Engineer: The target is an XRE-family HTH domain DNA-binding transcriptional regulator from Pseudoxanthomonas.

Target sequence: MVKVSDTLGKRLLQARSASGMTQGELAEAVGITQPSYSALERDISKSTSKIGSLARLLGVDAYWLETGEGAMRRSGLSEALTDYALPPETRRILHSLGKMTERKRKALLELISYSE

Starting antibody Fv, each chain numbered sequentially: VH: EVQLVESGGGLVQPGGSLRLSCAASGFTSSSSYVHWVRQAPGKGLEWVAYIILQTGKPYYADSVKGRFTISADTSKNTAYLQMNSLRAEDTAVYYCARNNFFSRYVIERKIYWGQGTLVTVSS VL: DIQMTQSPSSLSASVGDRVTITCRASQSIDDDLAWYQQKPGKAPKLLIYSASILASGVPSRFSGSRSGTDFTLTISSLQPEDFATYYCQQDYKVPRTFGQGTKVEIK

In silico complex, binder last:
């Protein structure tokens, strides 16, 4: 997996790349030109008034997108609460599962489900 | 497990209509994107249409604009391709493909594909 | 529309060979290029996106790179299961376009 970058442009690129949206599709959806969007990804333009719209369409957290701080996704209130409410050792296990390939993760989760 | 199943293909005369369906199961997020990609017999891949499920915003290849309509019913977890005014050159296997995001700790592109459904446009 | 030109159109190689396929965009597309593998009678499978990011579950022998508008897919050590047709696709703007495909045959 590509590591989350330290600029707005790199965070946009990572999020859009994972989403599968083209630059043109994303630009049109938020009401800017594709060259203006490209300038953001290339770190030529350093800010935009469209952070909220971009984050919503890309499925990422607006604060993370703008600042690089906090969780990259708000994949659901229940998932976020689970992370912060869990014991540290359990959080470490969940982080490890997130880094595994999909095949390996599924195999491990099946094993765990049988032990209950 | 994530599965996509296309249906609705078949033989139709030029000028006719068909509606293709792409039924999904095992997806954990309603924030998904659906593509239709077609492949004429013995030919390469051609992108046809794309819909952003979150906004309902559709996009089309020039070759199908005005004749095809992509839509989705999120309550049934199904996307559709309404194909009108069909031409011989629309003959192809039609694949649906869908992206899915799941983990807050991993950002990656995952694309799931259906098996394809054959559309034949012939007199 | 952005044209994607693949080369070669076909190639034959032996198991263990290093295989290189190229794709040229008719204009700048930044890193917005994906590589797909397709076996006969099957749906395409995503190998690489954003020019160089390996998709989940794809063996590490596959890699991608970019030099300007020229993109390269490399298979470092060809395996029998890599017999397939490979397509590049730009996802920089609509309409998304595929290259013509490169058929890889195992000797």
């Amino acid at each position: 997996m590509v590591k989350v970058s330290d600029t707005l442009g790199k965070r946009l690129l990572q999020a859009r790349s994972a989403s599968g949206m083209t630059q043109g599709e994303l630009a049109e959806a938020v009401g800017i030109t594709q060259p203006s969007y490209s300038a953001l990804e290339r770190d030529i333009s350093k800010s935009t008034s469209k952070i909220g719209s971009l984050a919503r369409l890309l499925g990422v957290d607006a604060y993370w997108l703008e600042t690089g701080e906090g969780a990259m996704r708000r994949s659901g209130l229940s998932e976020a609460l689970t992370d912060y409410a869990l014991p540290p050792e359990t959080r470490r296990i969940l982080h490890s599962l997130g880094k595994m390939t999909e095949r390996k993760r599924k195999a491990l989760l099946e094993l765990i489900s049988y032990s209950e | 497990e994530v599965q996509l199943v296309e249906s609705g293909g078949g033989l139709v005369q030029p000028g006719g209509s068909l509606r293709l369906s792409c039924a999904a199961s095992g997806f954990t997020s309603s924030s998904s994107y659906v593509h239709w990609v077609r492949q004429a017999p013995g030919k390469g891949l051609e992108w046809v249409a794309y819909i952003i499920l979150q906004t309902g915003k559709p996009y089309y290849a020039d070759s199908v604009k005005g004749r095809f309509t992509i839509s989705a019913d999120t309550s049934k977890n199904t996307a559709y391709l309404q194909m009108n005014s069909l031409r011989a050159e629309d003959t192809a296997v039609y694949y649906c493909a869908r992206n899915n995001f799941f983990s807050r700790y991993v950002i990656e592109r995952k694309i799931y594909w259906g098996q394809g459904t054959l559309v034949t446009v012939s007199s | 529309d952005i044209q994607m030109t693949q080369s070669p159109s076909s190639l034959s190689a032996s198991v263990g060979d290093r295989v290189t396929i190229t794709c040229r965009a008719s204009q700048s597309i930044d890193d917005d290029l994906a590589w797909y593998q397709q076996k006969p009678g099957k749906a395409p499978k995503l190998l690489i996106y954003s020019a160089s990011i390996l998709a989940s579950g794809v063996p590490s022998r596959f890699s991608g790179s970019r030099s300007g508008t020229d993109f390269t897919l490399t298979i470092s050590s060809l395996q029998p299961e890599d017999f397939a047709t490979y397509y590049c696709q730009q996802d920089y703007k609509v309409p998304r376009t595929f290259g013509q495909g490169t058929k890889v045959e195992i000797k």

Analyst: All structures and binding outcomes here are computed, not measured.

Engineer: What happens with heavy Y105H, light K93L and light R96L together?

Analyst: Predicted binding is far weaker than for the starting design, which remains the reference. There, light Arg96 in CDR-L3 forms a salt bridge with target Glu25 and hydrogen-bonds to the Gly20 backbone, and leucine can do neither. Heavy Tyr105 hydrogen-bonds to target Asp83, while light Lys93 only grazes Thr22. Losing the arginine is a plausible cause, but the edits come together and the variant cannot be placed reliably.

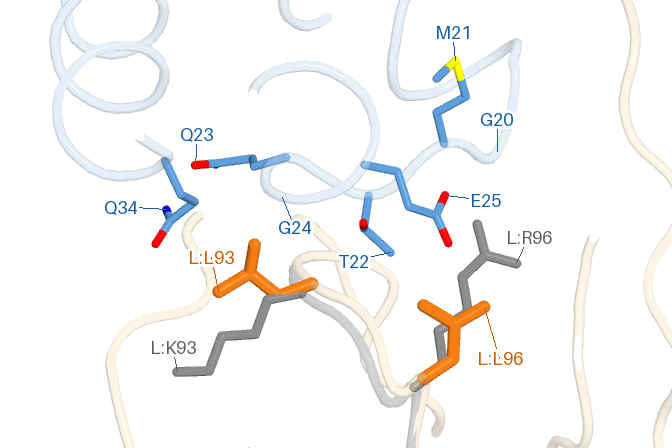
Light R96L and K93L laid onto the earlier pose near target Gly20, Thr22 and Glu25, with old side chains gray, new ones orange and target residues blue. Here and below, any dashes link polar atoms that lie close in one sampled model; the discussion ignores those that don't recur across predictions.

Engineer: What about heavy I107L, in CDR-H3?

Analyst: Predicted affinity is higher, and this becomes the reference. Isoleucine rests against target Gln14 and Met72; leucine keeps both and adds Ala15, Val60 and Trp64. Moving the branch one carbon outward seems to suit this largely hydrophobic patch. Heavy Tyr50 also gains a hydrogen bond to target Glu25.

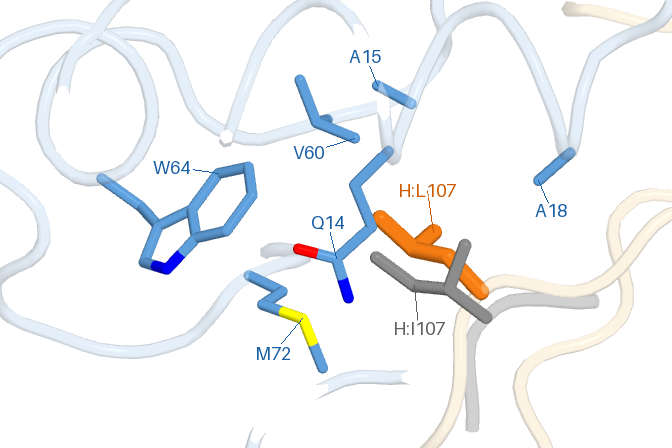
Heavy I107L by target Gln14, Ala15, Val60, Trp64 and Met72, with the old binder laid onto the new pose.

Engineer: And heavy S31N, in CDR-H1?

Analyst: Predicted binding is about the same, so the edit is not kept. Serine skims target Leu57, Leu58 and Gly59. Asparagine hydrogen-bonds to the Arg56 backbone and lies against Gly59, but that bond may only replace one to water.

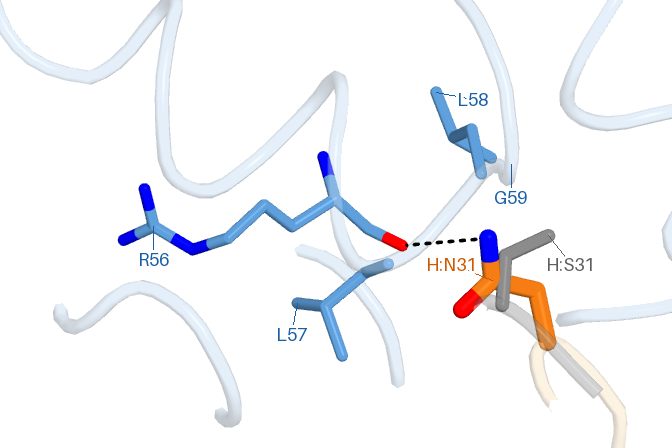
Heavy S31N beside target Arg56 to Gly59.

Engineer: How do heavy Y33F, light Y49F and light D91F fare?

Analyst: The modelled interface deteriorates, and the reference stands. Heavy Tyr33 in CDR-H1 contacts target Ser19 and Met21 and hydrogen-bonds to the Leu57 backbone; phenylalanine lacks its hydroxyl. Light Tyr49, in the framework, leans on target Ser17, and light Asp91 in CDR-L3 brushes Arg16 and Met21 to Gln23. All three edits remove polar groups, but no dependable pose shows which matters.

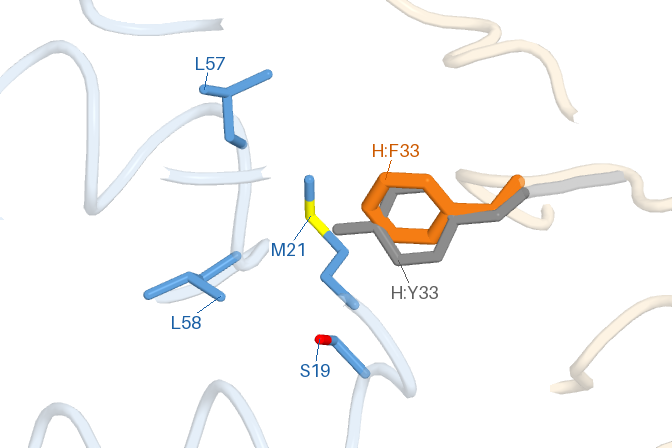
Heavy Y33F laid onto the earlier pose near target Ser19, Met21 and Leu57.

Engineer: What does heavy L107Y do?

Analyst: It is inferior by the score, so leucine stays. Tyrosine keeps target Met72, touches Ala18 and hydrogen-bonds to the Leu58 backbone, but gives up Gln14, Ala15, Val60 and Trp64. The rigid ring probably cannot settle where leucine does.

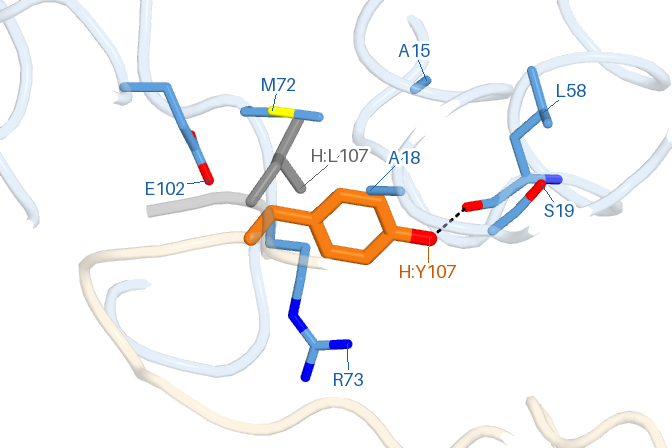
Heavy L107Y among target Ala15, Ala18, Leu58 and Met72.

Engineer: Take heavy S103G, light L54F and light D91S.

Analyst: Predicted affinity is lower, and none is carried forward. In the reference, heavy Ser103 only grazes target Arg73, light Leu54 has no lasting contact, and light Asp91 is peripheral. Glycine may loosen CDR-H3, or the aspartate's charge may be missed, but the variant's placement is too uncertain to tell.

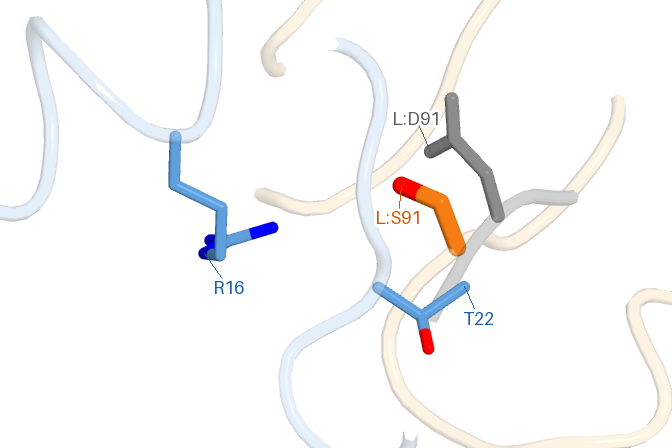
Light D91S near target Arg16 and Thr22.

Engineer: And light I53T, in CDR-L2?

Analyst: The modelled interface is about as good, and the reference holds. Neither side chain touches the target consistently, which fits the result. Heavy Ser103, Val106 and Leu107 pick up contacts with target Arg73, to no net benefit.

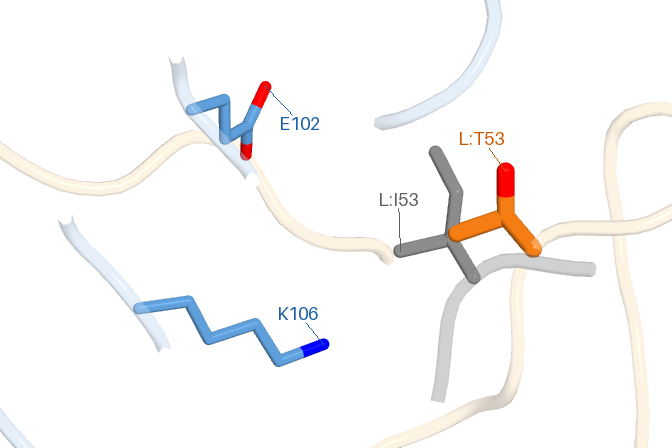
Light I53T with target Glu102 and Lys106.

Engineer: What about light D91L alone?

Analyst: Predicted affinity is much lower, so aspartate stays. Its faint contacts with target Arg16 and Met21 to Gln23 don't explain such a drop, and the variant has no trustworthy pose. Perhaps aspartate supports the shape of CDR-L3, or leucine suits these polar surroundings poorly.

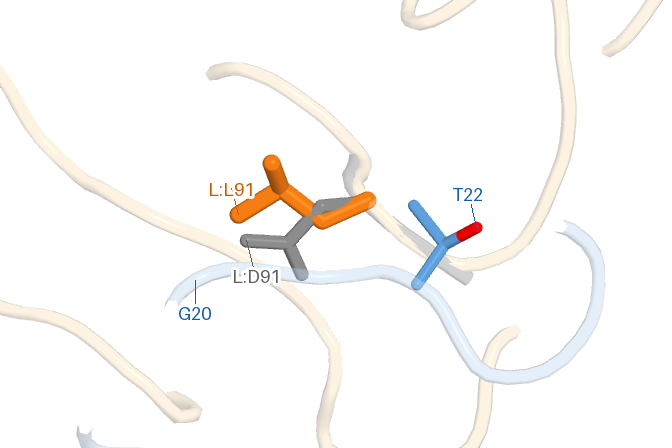
Light D91L near target Gly20 and Thr22.

Engineer: How about heavy Y50R with light D91G and Y92F?

Analyst: The combination is inferior by the score and is dropped. In CDR-H2, heavy Arg50 turns tyrosine's hydrogen bond with target Glu25 into a salt bridge, while heavy Tyr59 stops packing against that glutamate. Light Phe92 keeps its contacts with target Gln23 and Gln34 but loses the hydrogen bond to Gln34. Light Gly91 makes the same faint contacts as aspartate. Every variant replacing that aspartate has fared worse, though the blame here can't be divided.

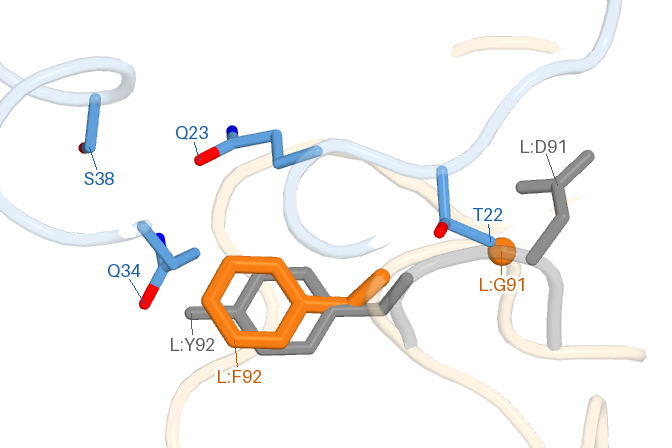
Light Y92F and D91G near target Thr22, Gln23 and Gln34.

Engineer: What follows from heavy R109Q, in CDR-H3?

Analyst: Weaker predicted binding, so arginine is retained. It hydrogen-bonds to the target's Ser17 backbone and lies along Ala18 and Gly20, where a helix ends. Such ends expose carbonyl oxygens that favor a positive charge, which the shorter, neutral glutamine lacks. That is an inference, as the variant's position is unresolved.

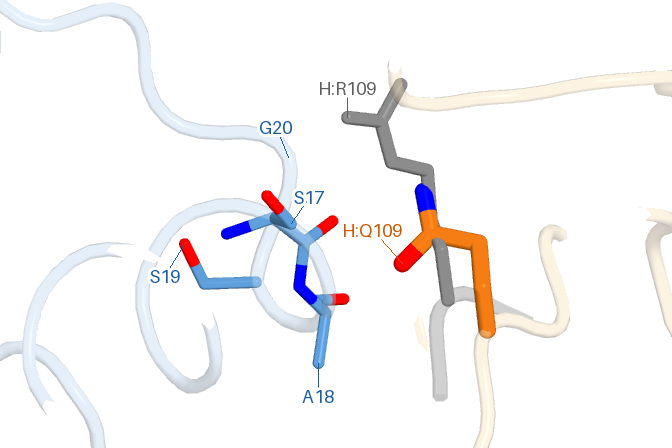
Heavy R109Q laid onto the earlier pose by target Ser17, Ala18 and Gly20.

Engineer: And heavy Y105W, in the same loop?

Analyst: Predicted affinity is essentially unchanged, as is the reference. Tyrosine now sits against target Leu94 and Leu97, whereas tryptophan meets Ala71. Heavy Phe102 gains contact with target Arg73, and light Tyr92 loses contacts with Gln23 and Gln34. The changes may offset one another.

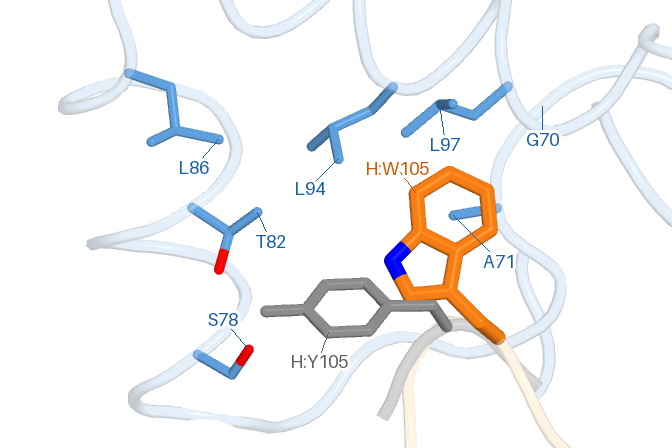
Heavy Y105W with target Ala71, Leu94 and Leu97.

Engineer: What about light D32E, in CDR-L1?

Analyst: The modelled interface improves, making this the reference. Both acids form a salt bridge with target Arg16, and glutamate's extra methylene may allow a more comfortable geometry. The contacts alone don't explain the gain: heavy Gln54 loses its hydrogen bond to the target's Arg56 backbone, and light Tyr92 loses its hold on Gln23.

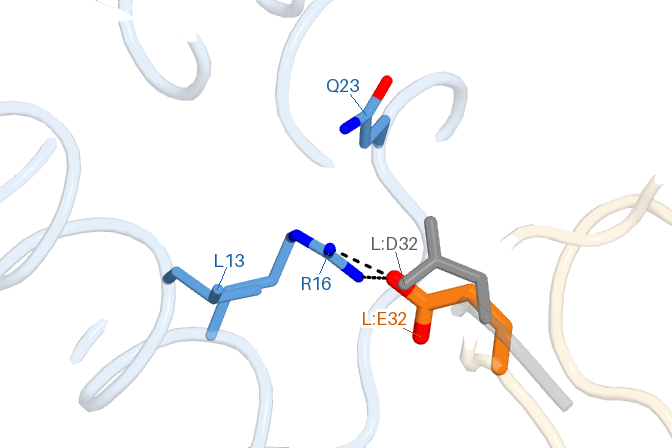
Light D32E near target Leu13, Arg16 and Gln23.

Engineer: How do heavy Q54L, heavy F102P and light V94S do together?

Analyst: Predicted binding is stronger, and all three enter the reference. In CDR-H2, heavy Gln54 touches target Leu57, while leucine covers both Leu57 and Arg56, plausibly burying more nonpolar surface. In CDR-L3, light Ser94 hydrogen-bonds to target Glu25, where valine could only pack. Heavy Phe102 grazes target Glu79 and Asp83; proline makes no lasting contact but may stiffen CDR-H3. No edit can be credited alone.

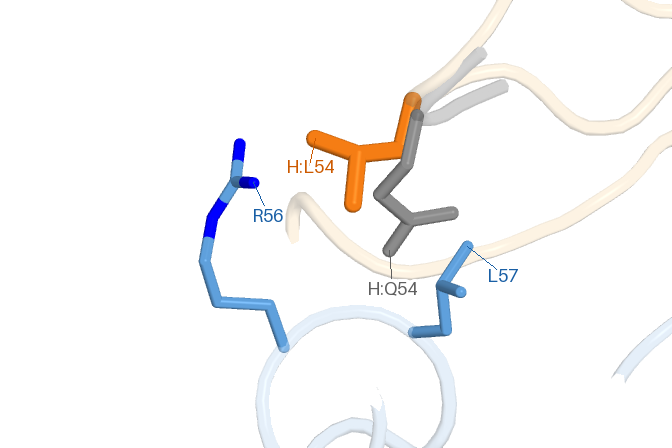
Heavy Q54L against target Arg56 and Leu57, with the old binder laid onto the new pose.

Engineer: And heavy R104Y, in CDR-H3?

Analyst: It is level by the score and is not adopted. Arginine lies against target Ala71 and makes a backbone-to-backbone hydrogen bond with Met72. Tyrosine loses that bond but contacts Ala71 and Arg73, while its loop neighbours reach target Glu102, Arg105 and Lys106. The positive charge appears dispensable.

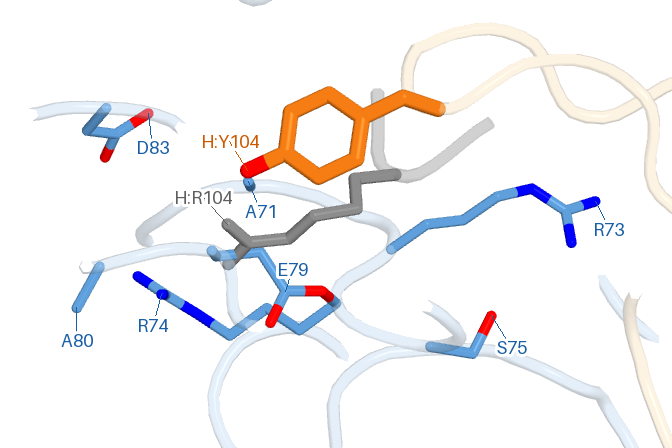
Heavy R104Y near target Ala71 and Arg73.

Engineer: What does heavy L107F give?

Analyst: Lower predicted affinity, so leucine remains. Phenylalanine keeps target Gln14, Ala15, Trp64 and Met72 and adds Ala18 and Val60, so touching more residues is no guarantee of a better fit. Since tyrosine also fares worse, this patch probably prefers leucine's size and shape to an aromatic ring.

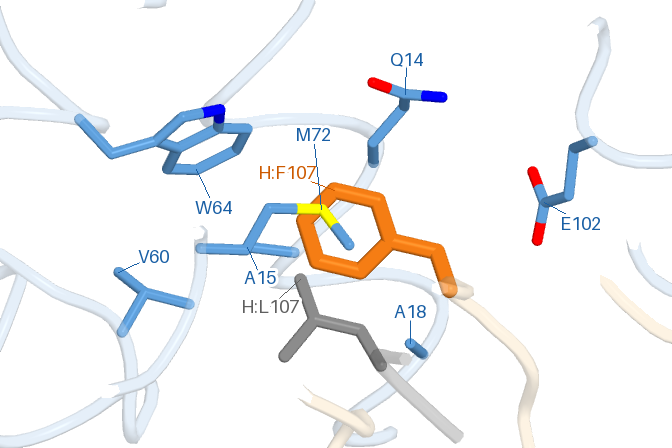
Heavy L107F among target Gln14, Ala15, Ala18, Val60, Trp64 and Met72.

Engineer: And heavy Y105T?

Analyst: Predicted binding is much the same, and the reference stays. Tyrosine here only skims target Met72, Leu94 and Gly98, and threonine just Met72. With tryptophan also making little difference, this side chain seems to contribute little.

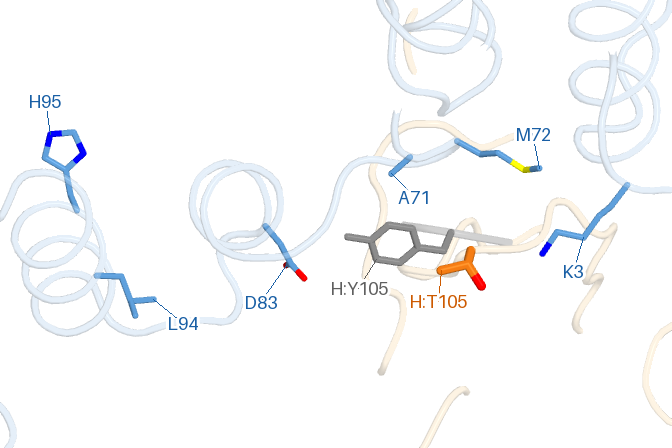
Heavy Y105T with target Ala71, Met72 and Leu94.

Engineer: Which design comes out best overall?

Analyst: The one carrying heavy Q54L, F102P and I107L with light D32E and V94S. Its predicted binding is far stronger than the starting design's, though the modelled interface is only moderately certain.

Final sequence: VH: EVQLVESGGGLVQPGGSLRLSCAASGFTSSSSYVHWVRQAPGKGLEWVAYIILLTGKPYYADSVKGRFTISADTSKNTAYLQMNSLRAEDTAVYYCARNNFPSRYVLERKIYWGQGTLVTVSS VL: DIQMTQSPSSLSASVGDRVTITCRASQSIDDELAWYQQKPGKAPKLLIYSASILASGVPSRFSGSRSGTDFTLTISSLQPEDFATYYCQQDYKSPRTFGQGTKVEIK

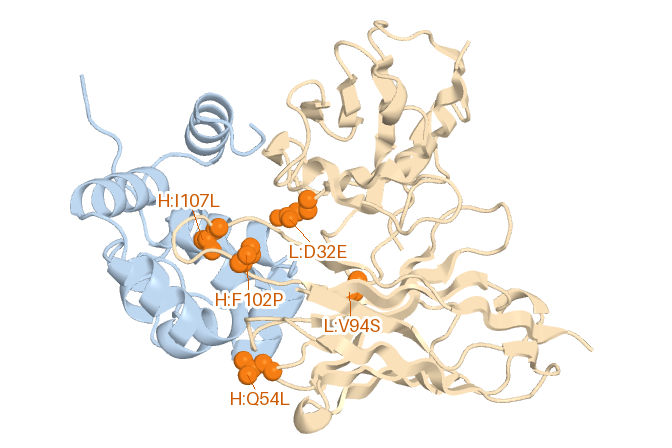
The whole final complex, with the target pale blue, the binder pale orange and side chains that differ from the start as orange spheres.

Engineer: So what does this target want from a binder?

Analyst: The predictions favor leucine at heavy 107, against target Gln14, Ala15, Trp64 and Met72. They favor an acid at light 32, preferably glutamate, opposite target Arg16, and arginine at heavy 109 by the Ser17 backbone. Light Asp91 is worth keeping despite its faint contacts.

Other preferences are less certain, resting on grouped edits and the final model. Target Glu25 is met by polar partners in heavy Tyr50, light Ser94 and light Arg96, and target Glu28 by heavy Lys57 and Tyr59. Heavy Tyr33 hydrogen-bonds to the target's Gly20 backbone, and heavy Leu54 covers target Arg56 and Leu57.

Heavy 31, 104 and 105 and light 53 tolerate the single edits tried. The predictions argue against aromatic rings at heavy 107, glutamine at heavy 109, leucine at light 91 and, more tentatively, stripping polar groups from the residues facing target Ser17 to Glu25.